# Mutating a minibinder against a Paar motif family protein

The target is a Paar motif family protein: MSRAFIVEGDAHSHGGHVLAGSEHAGIDGQAFACEGHPAICLLHGRTHIEGASSHLNIHGRKTALDGDKLACGATLIAGRQGRAKHQ

The starting minibinder is: MKKEIIKEAKKLFLKLADKEDKKNAEAKDLDKEDPNLVHVKIYMILFIFDLESKESGFAVPKGKSEEALDRLEKIAEEVIKKVKKKFGLN

Here is the predicted structure of the unmutated complex.
């Protein structure tokens, strides 16, 4: 079962979005988001991806997938119109 | 190992793609620094293989019809499946 990759700019359940992703990989100018990458939360302020579930690492950081969490407890939501999926 | 994986992925793409997709099929290695990461663009499909974890993924850019995205996604899934099988990444 495939889950979508998260990219910078993707929203989350608390309101807000991923601020930045990997310097090494992305598509359409949107970097893939990974463990530790920053996000802004309208409820909790500055936060980060914590507990990225993919074992596909980009330069030592686990890639985040749709449904993964921010440290503040928000759930990440993949928002790309195209397709970007973990296999 | 990375060169052989890229070569096989391109070969499989060419077998599965429509005539129009084949006209523009070139393989571009996007990350030559990480020995455990195969990061390659073939046509408009991005493929990523992590050789250590054996996990992988693909991305298709925005701006295509849903029908075109469905077709390209199915090609990407089949390429990944067969590459993983051939190189023991499953």
């Amino acid at each position: 079962m495939s889950r979508a990759f998260i990219v910078e700019g993707d929203a989350h359940s608390h309101g807000g979005h991923v601020l930045a992703g990997s310097e090494h990989a992305g598509i359409d100018g949107q970097a893939f988001a990974c463990e530790g990458h920053p996000a802004i939360c309208l409820l909790h302020g500055r936060t980060h991806i914590e507990g990225a579930s993919s074992h596909l690492n980009i330069h030592g950081r686990k890639t985040a997938l749709d449904g993964d969490k921010l440290a503040c407890g928000a759930t990440l939501i993949a928002g790309r119109q195209g397709r970007a999926k973990h296999q | 190992m990375k060169k052989e994986i890229i070569k096989e992925a391109k070969k499989l793409f060419l077998k599965l793609a429509d005539k129009e997709d084949k006209k523009n099929a070139e393989a571009k290695d996007l990350d030559k620094e990480d020995p455990n990461l195969v990061h390659v663009k073939i046509y408009m499909i991005l493929f990523i293989f992590d050789l250590e974890s054996k996990e992988s993924g693909f991305a298709v850019p925005k701006g295509k019809s849903e029908e075109a995205l469905d077709r390209l996604e199915k090609i990407a899934e089949e390429v990944i499946k067969k590459v993983k099988k051939k190189f023991g990444l499953n």

All structures and binding effects described here come from computation rather than measurement.

## Round 1: His39Leu

Does the binder mutation His39Leu lose or gain affinity relative to the reference, meaning the best design so far, here the starting one?

It loses a great deal of predicted affinity. His39, in the binder's second strand, rests against target Ala25, while the leucine variant cannot be placed reliably on the target. Leucine would ordinarily suit an alanine neighbour, so this contact does not explain the loss. The reference stays.

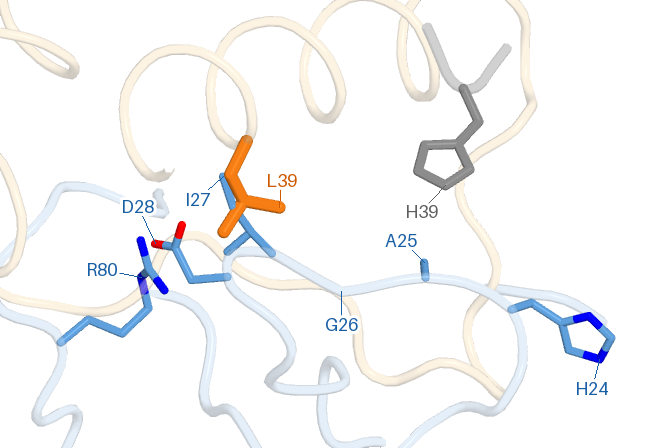
His39Leu overlaid on the reference pose, with the old side chain gray, the new one orange, and target residues including His24, Ala25 and Ile27 blue. These views use one predicted model apiece and draw its polar contacts as dashes; only those that persist from model to model count as bonds in the text.

## Round 2: Asn24Tyr

Should we worry that Asn24Tyr might wreck binding?

Yes, binding is predicted to worsen sharply. Asn24 lies in a binder loop with no lasting target contact, yet tyrosine leaves the binding arrangement uncertain. The bulky ring may disturb the binder's own shape. Asparagine stays.

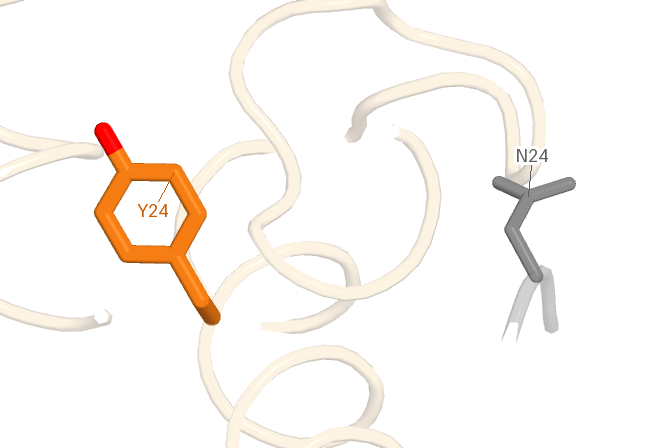
Asn24Tyr overlaid on the reference pose, with no target residue near enough to draw.

## Round 3: Val60Glu

Does the Val60Glu variant bind less or more avidly than the reference?

Far less avidly, by prediction. Val60, in the binder's fourth strand, makes a backbone-to-backbone hydrogen bond with target Arg83, and no convincing complex emerges with glutamate. Valine favors strands, so a charged, flexible replacement may unsettle this pairing. The mutation is dropped.

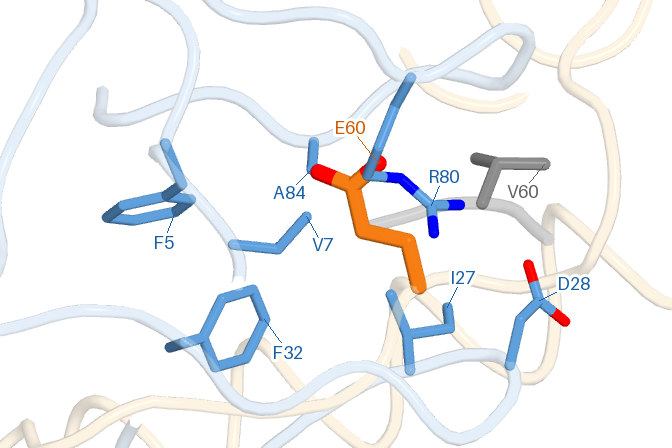
Val60Glu overlaid on the reference pose, with target residues including Ile27, Asp28 and Phe32.

## Round 4: Val79Ile

Does Val79Ile disrupt the binder's association with the target?

No, modelled association improves. Neither side chain at this site in the binder's third helix touches the target consistently, and binder Pro61 loses its contact with target Ile27. The contacts do not explain the gain, though the larger isoleucine may fill the binder's interior better. This variant becomes the reference.

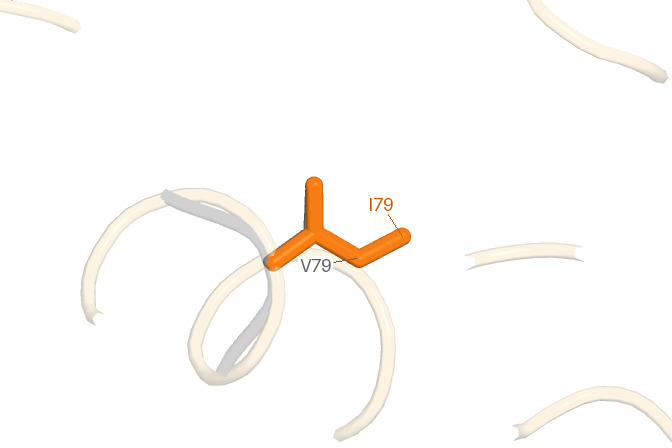
Val79Ile, with no target residue near enough to draw.

## Round 5: His39Leu

What would you expect from His39Leu in the binder that now carries Ile79?

Expect much weaker binding. Binder His39 still lies against target Ala25 in the reference, and leucine again gives no dependable bound arrangement. Ile79 does not rescue the mutation, and the reference is unchanged.

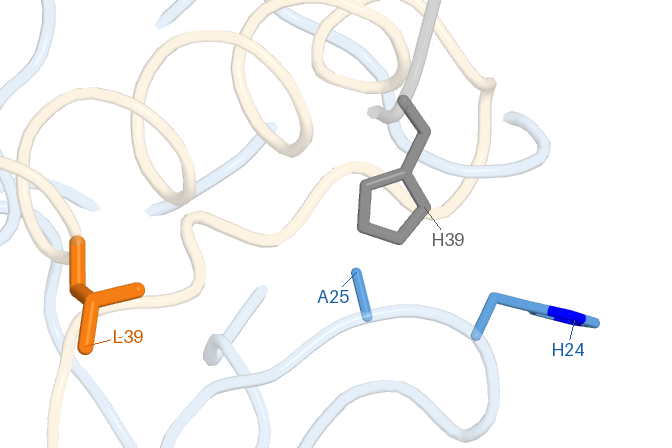
His39Leu overlaid on the reference pose, with target His24 and Ala25.

## Round 6: Leu69Met

Does Leu69Met lose or gain affinity relative to the reference?

It loses predicted affinity. Leu69, in the binder's third helix, touches target Gly82 and Arg83, whereas methionine keeps only Arg83. Binder Lys62 also comes against target Arg80, bringing positive charges together. Either change could contribute to the loss in this setting. The reference stays.

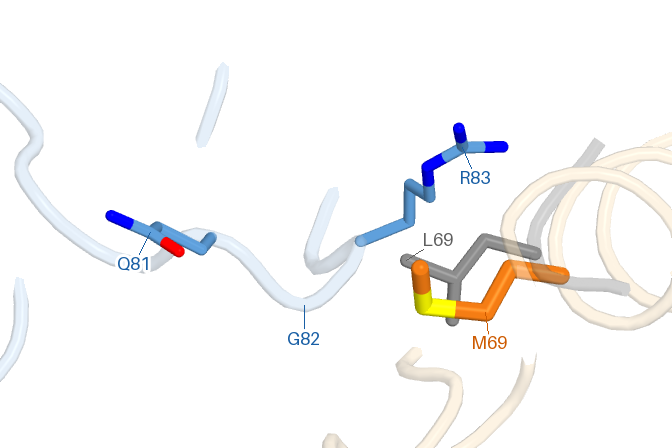
Leu69Met with target Gln81, Gly82 and Arg83.

## Round 7: His39Leu, Tyr43Asn and Leu69Met

Should we worry that His39Leu, Tyr43Asn and Leu69Met together might wreck binding?

No, they are predicted to enhance it greatly. Binder Leu39 keeps the contact with target Ala25, and binder Met69 keeps those with target Gly82 and Arg83. Position 43, in a binder loop, has no persistent target contact before or after. Elsewhere, binder Ile48, Pro61 and Lys62 gain contacts with target Phe5, Ile27 and Gln81 respectively, while binder Val60 loses a backbone hydrogen bond to target Arg80.

His39Leu and Leu69Met each fare worse alone, so the mutations appear to depend on one another, perhaps through a shift in how the binder sits. Tyr43Asn is not tried alone, and the credit belongs to the combination. All three join Val79Ile in the new reference.

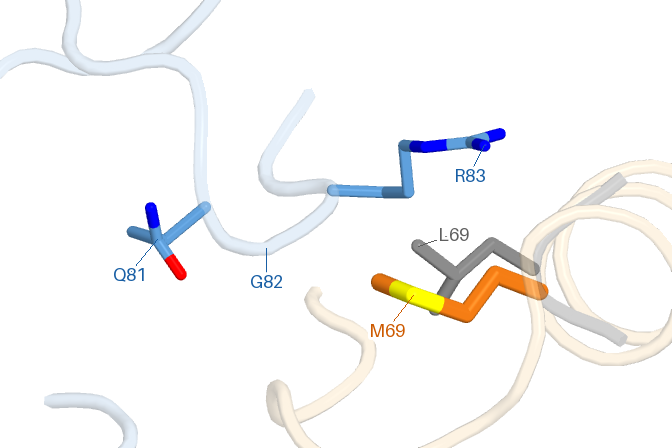
Leu69Met in the triple variant, with target Gln81, Gly82 and Arg83.

## Round 8: Leu37Pro, Ile48Asn and Met69Gln

With Leu37Pro, Ile48Asn and Met69Gln, does the binder hold the target less or more avidly?

Much less avidly in the prediction, which finds no trustworthy complex. In the reference, binder Leu37 grazes target Asn57, Ile58 and His59, binder Ile48 nestles against target Phe5, Phe32 and Leu56, and binder Met69 meets target Gly82 and Arg83. Proline may break the second strand, and the two amides replace nonpolar surfaces, but their effects cannot be separated. None is kept.

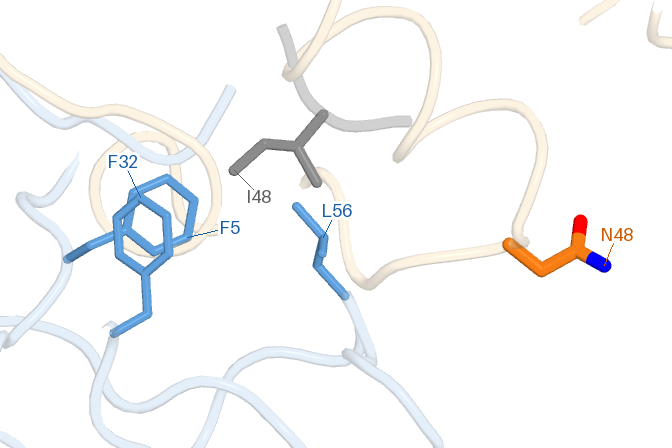
Ile48Asn overlaid on the reference pose, with target Phe5, Phe32 and Leu56.

## Round 9: Asp50Ser, Phe58Leu and Glu73Lys

Do Asp50Ser, Phe58Leu and Glu73Lys disrupt association?

Yes, computed association is badly disrupted, leaving the binder's placement unclear. In the reference, binder Asp50 touches target Leu56 and hydrogen-bonds to the backbone of target Asn57. Binder Phe58 lies along target Arg83, Lys85 and Gln87, and binder Glu73 forms salt bridges with the first two. Reversing that charge plausibly causes repulsion, although the two smaller side chains may also matter. All three are discarded.

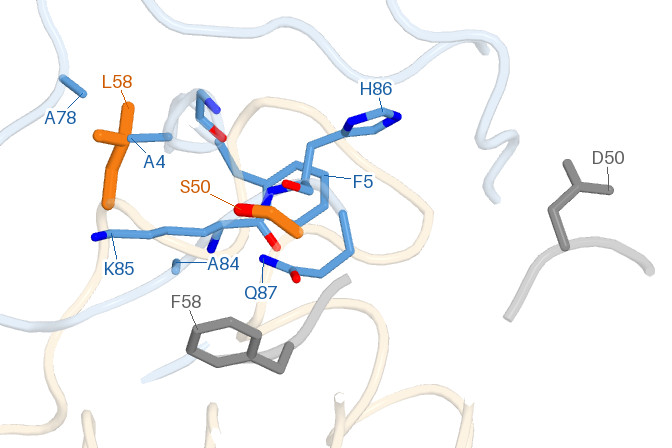
Phe58Leu and Asp50Ser overlaid on the reference pose, with target residues including Phe5, Lys85 and Gln87.

## Round 10: Glu33Phe, Leu37Ile and Glu66Gln

What would you expect from combining Glu33Phe, Leu37Ile and Glu66Gln?

Expect far weaker binding, with no well-defined complex. In the reference, binder Glu33 and Leu37 only brush the target loop around His59, while binder Glu66 forms a salt bridge with target Arg83. Neutral glutamine cannot keep that charge pairing, which is one possible cause among the three mutations. The reference stands.

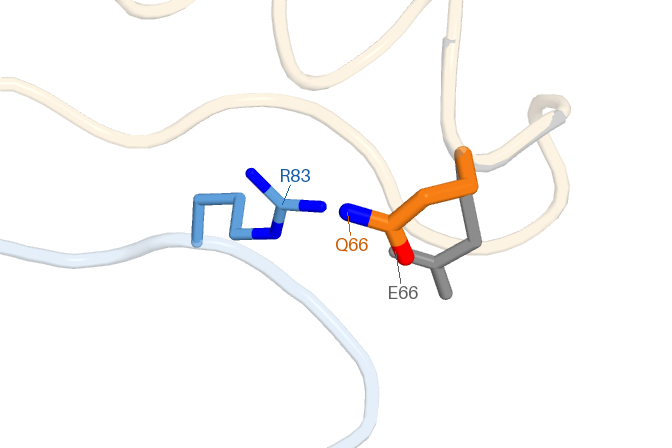
Glu66Gln overlaid on the reference pose, with target Arg83.

## Round 11: Ile48Trp

Does Ile48Trp lose or gain affinity relative to the reference?

It loses predicted affinity by a wide margin. Ile48, in the binder's third strand, fits against target Phe5, Phe32 and Leu56, whereas the tryptophan variant has no reliable placement. Both side chains are hydrophobic, so size or shape is the likelier problem. Isoleucine stays.

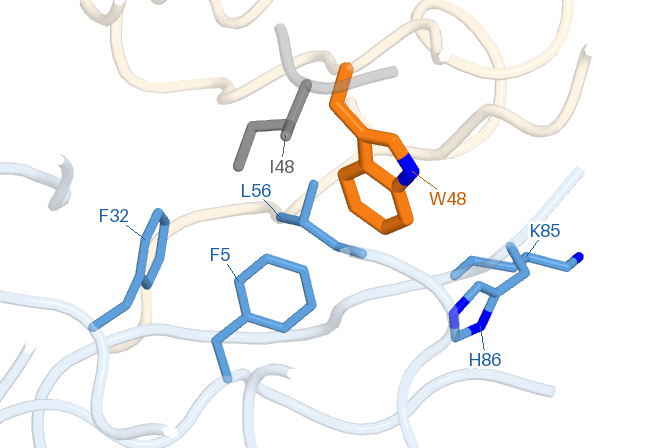
Ile48Trp with target residues including Phe5, Phe32 and Leu56.

## Round 12: Asp70Ser

Is there reason to fear that Asp70Ser harms binding?

Yes, binding is predicted to worsen. Asp70, in the binder's third helix, forms a salt bridge with target Arg83, while serine makes no lasting contact. Binder Lys62 and Glu73 also stop packing against target Gln81 and Lys85 respectively. The charge seems useful even with other acids beside the same arginine, and aspartate stays.

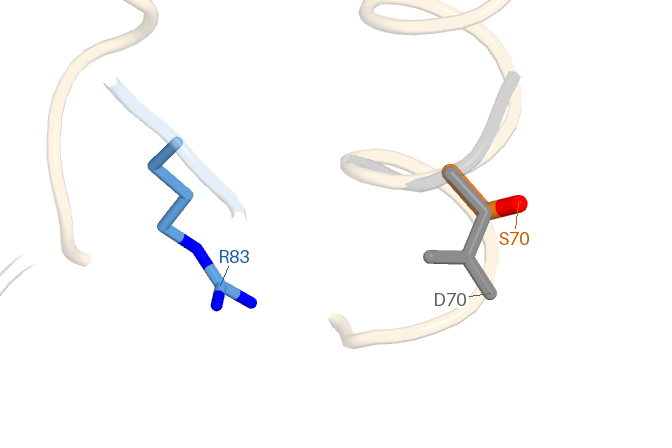
Asp70Ser with target Arg83.

## Round 13: Leu39Glu

Does the Leu39Glu variant bind less or more avidly than the reference?

Far less avidly, as modelled. Glutamate still touches target Ala25, and binder Glu55 and Lys84 gain hydrogen bonds to target Ser54 and the backbone of target Gln87 respectively. However, binder Asp34 loses its hold on target His59, as binder Ile48 does on target Phe5. A charge probably suits alanine's methyl group poorly, and the new hydrogen bonds do not appear to compensate. Leucine stays.

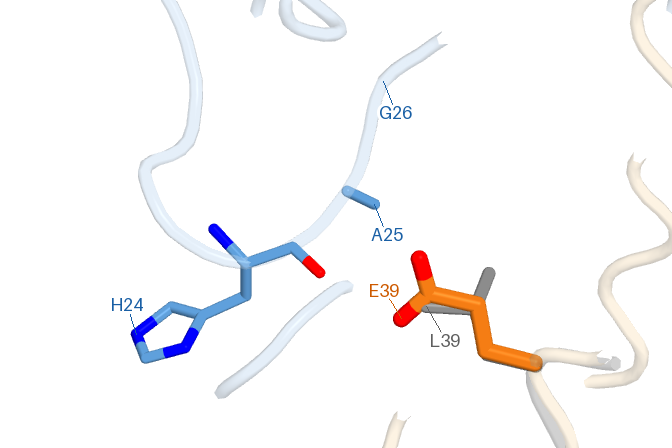
Leu39Glu with target His24, Ala25 and Gly26.

## Round 14: Asp50Tyr, Glu55Arg and Glu73Asp

Do Asp50Tyr, Glu55Arg and Glu73Asp disrupt association?

Yes, predicted association suffers severely, and no credible complex appears. In the reference, binder Glu55 lies against target His55 and Leu56, hydrogen-bonding to their backbone and to target His86. Arginine cannot accept hydrogen bonds as glutamate does. Tyrosine may also crowd target Leu56 and Asn57, and a shorter acid at binder position 73 may struggle to reach target Arg83 and Lys85. No single cause is isolated, and the reference stays.

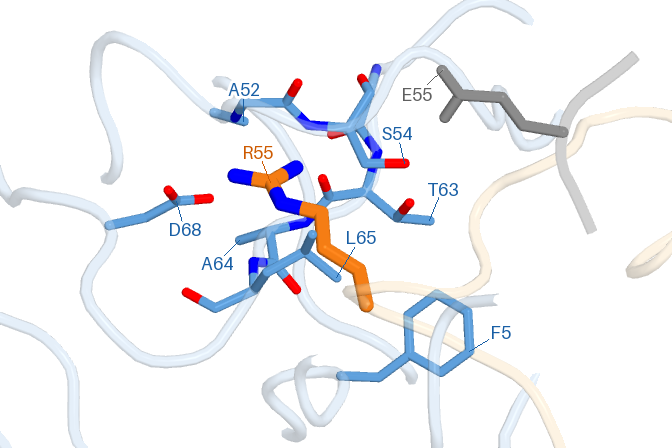
Glu55Arg overlaid on the reference pose, with target residues including Phe5, Ser53 and Ser54.

## Round 15: Glu55Trp, Ala59Leu and Glu66Asp

What would you expect from Glu55Trp, Ala59Leu and Glu66Asp together?

Expect much weaker binding, with the binder's position unresolved. Tryptophan removes the acid that bonds to target His55, Leu56 and His86. Leucine adds bulk where binder Ala59 meets target Ile27 and Ala84, and aspartate shortens the side chain that reaches target Arg83. Any of these could contribute, and none is carried forward.

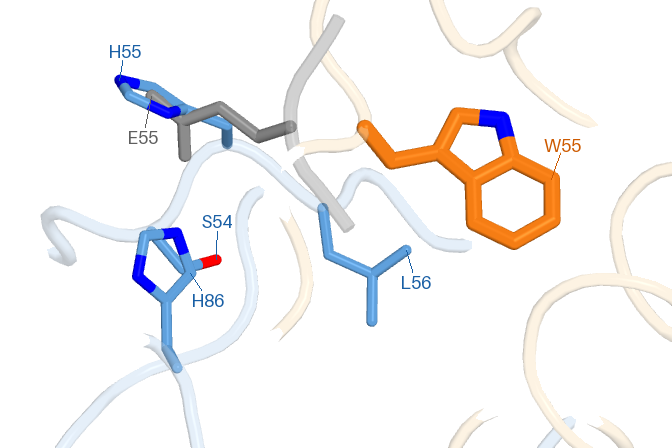
Glu55Trp with target Ser54, His55, Leu56 and His86.

## Round 16: Leu39Lys, Leu46Gly and Glu55Lys

Does a variant with Leu39Lys, Leu46Gly and Glu55Lys lose or gain affinity?

It suffers a large loss of computed affinity and has no clear way of docking. One lysine puts a charge where leucine meets target Ala25, and the other replaces the acid bonded to target His55, Leu56 and His86. Glycine removes the third-strand side chain that touches target Phe32. Each is a plausible cause, and the reference is retained.

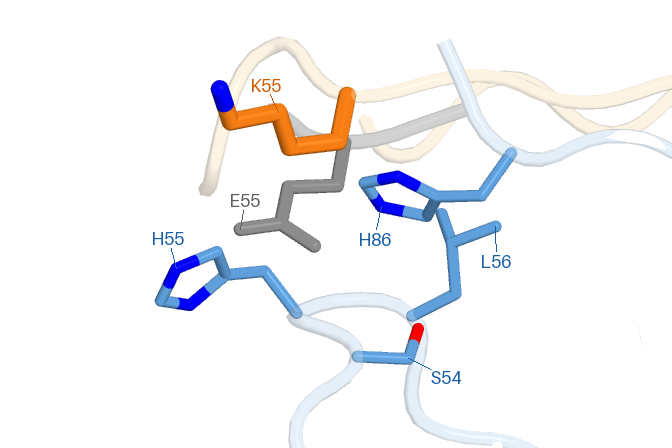
Glu55Lys with target Ser54, His55, Leu56 and His86.

## Round 17: Ala59Leu

Should we worry about Ala59Leu on its own?

Yes, binding is predicted to worsen. Ala59, in the binder's fourth strand, touches target Ile27 and Ala84, and leucine adds target Val7, Gln30 and Phe32. Binder Lys41 and Met44 also reach target Ile27, with Met44 touching target Asp28 too. Yet binder Asp31 stops packing against target His59, and binder Asp34 loses both its packing and its hydrogen bond there. The extra bulk may tilt the binder, trading one patch for another. Alanine stays.

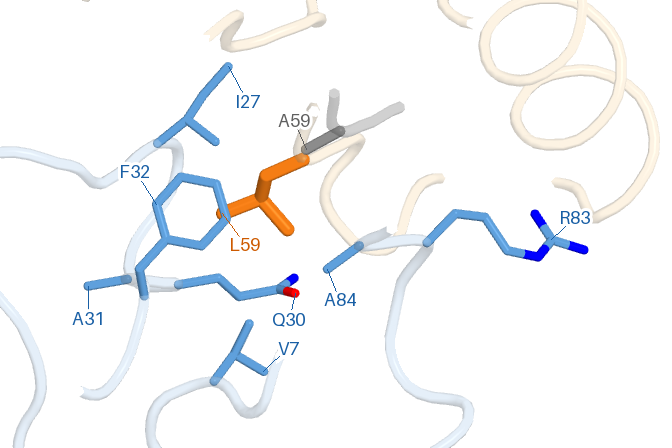
Ala59Leu with target residues including Val7, Ile27, Gln30, Phe32 and Ala84.

## The best design and what the target wants

The best design comes from round 7 and is predicted to bind far better than the start, with a confidently modelled interface. It carries His39Leu, Tyr43Asn, Leu69Met and Val79Ile.

Its sequence is: MKKEIIKEAKKLFLKLADKEDKKNAEAKDLDKEDPNLVLVKINMILFIFDLESKESGFAVPKGKSEEAMDRLEKIAEEIIKKVKKKFGLN

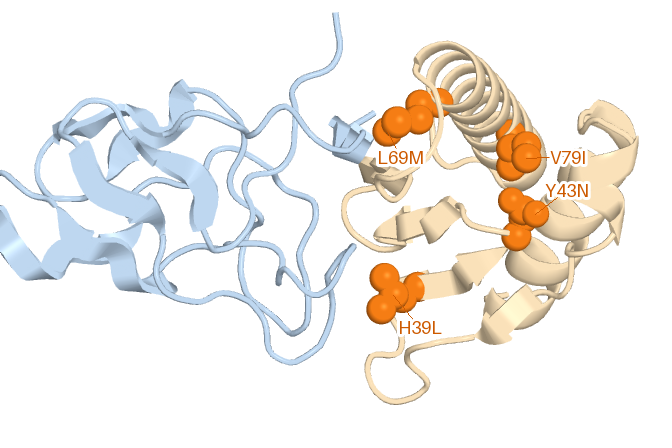
The whole final complex, with the target pale blue, the binder pale orange, and side chains that differ from the start as orange spheres.

The predictions favor a binder strand that pairs with the target's C-terminal stretch, joining the backbones of binder Ser56, Phe58 and Val60 to target Gln87, Lys85 and Arg83. Beside it they favor acids: binder Glu66, Asp70 and Glu73 around target Arg83, with Glu73 also reaching target Lys85. Binder Asp50 and Glu55 hydrogen-bond to the target loop from His55 to Asn57, and binder Asp31 and Asp34 hold target His59. Of these acids, only Asp70 is tested alone.

At the nonpolar contacts, the predictions favor a close fit over added bulk: binder Ile48 against target Phe5, Phe32 and Leu56, binder Leu46 against target Phe32, and a small binder Ala59 against target Ile27 and Ala84. Binder Leu39 and Met69 are favored only in combination with Asn43, while Ile79 helps without steady target contact.

In the binder, the predictions argue against glutamate at 39 or 60, tryptophan at 48, leucine at 59, tyrosine at 24, and removing the acids that face target Arg83.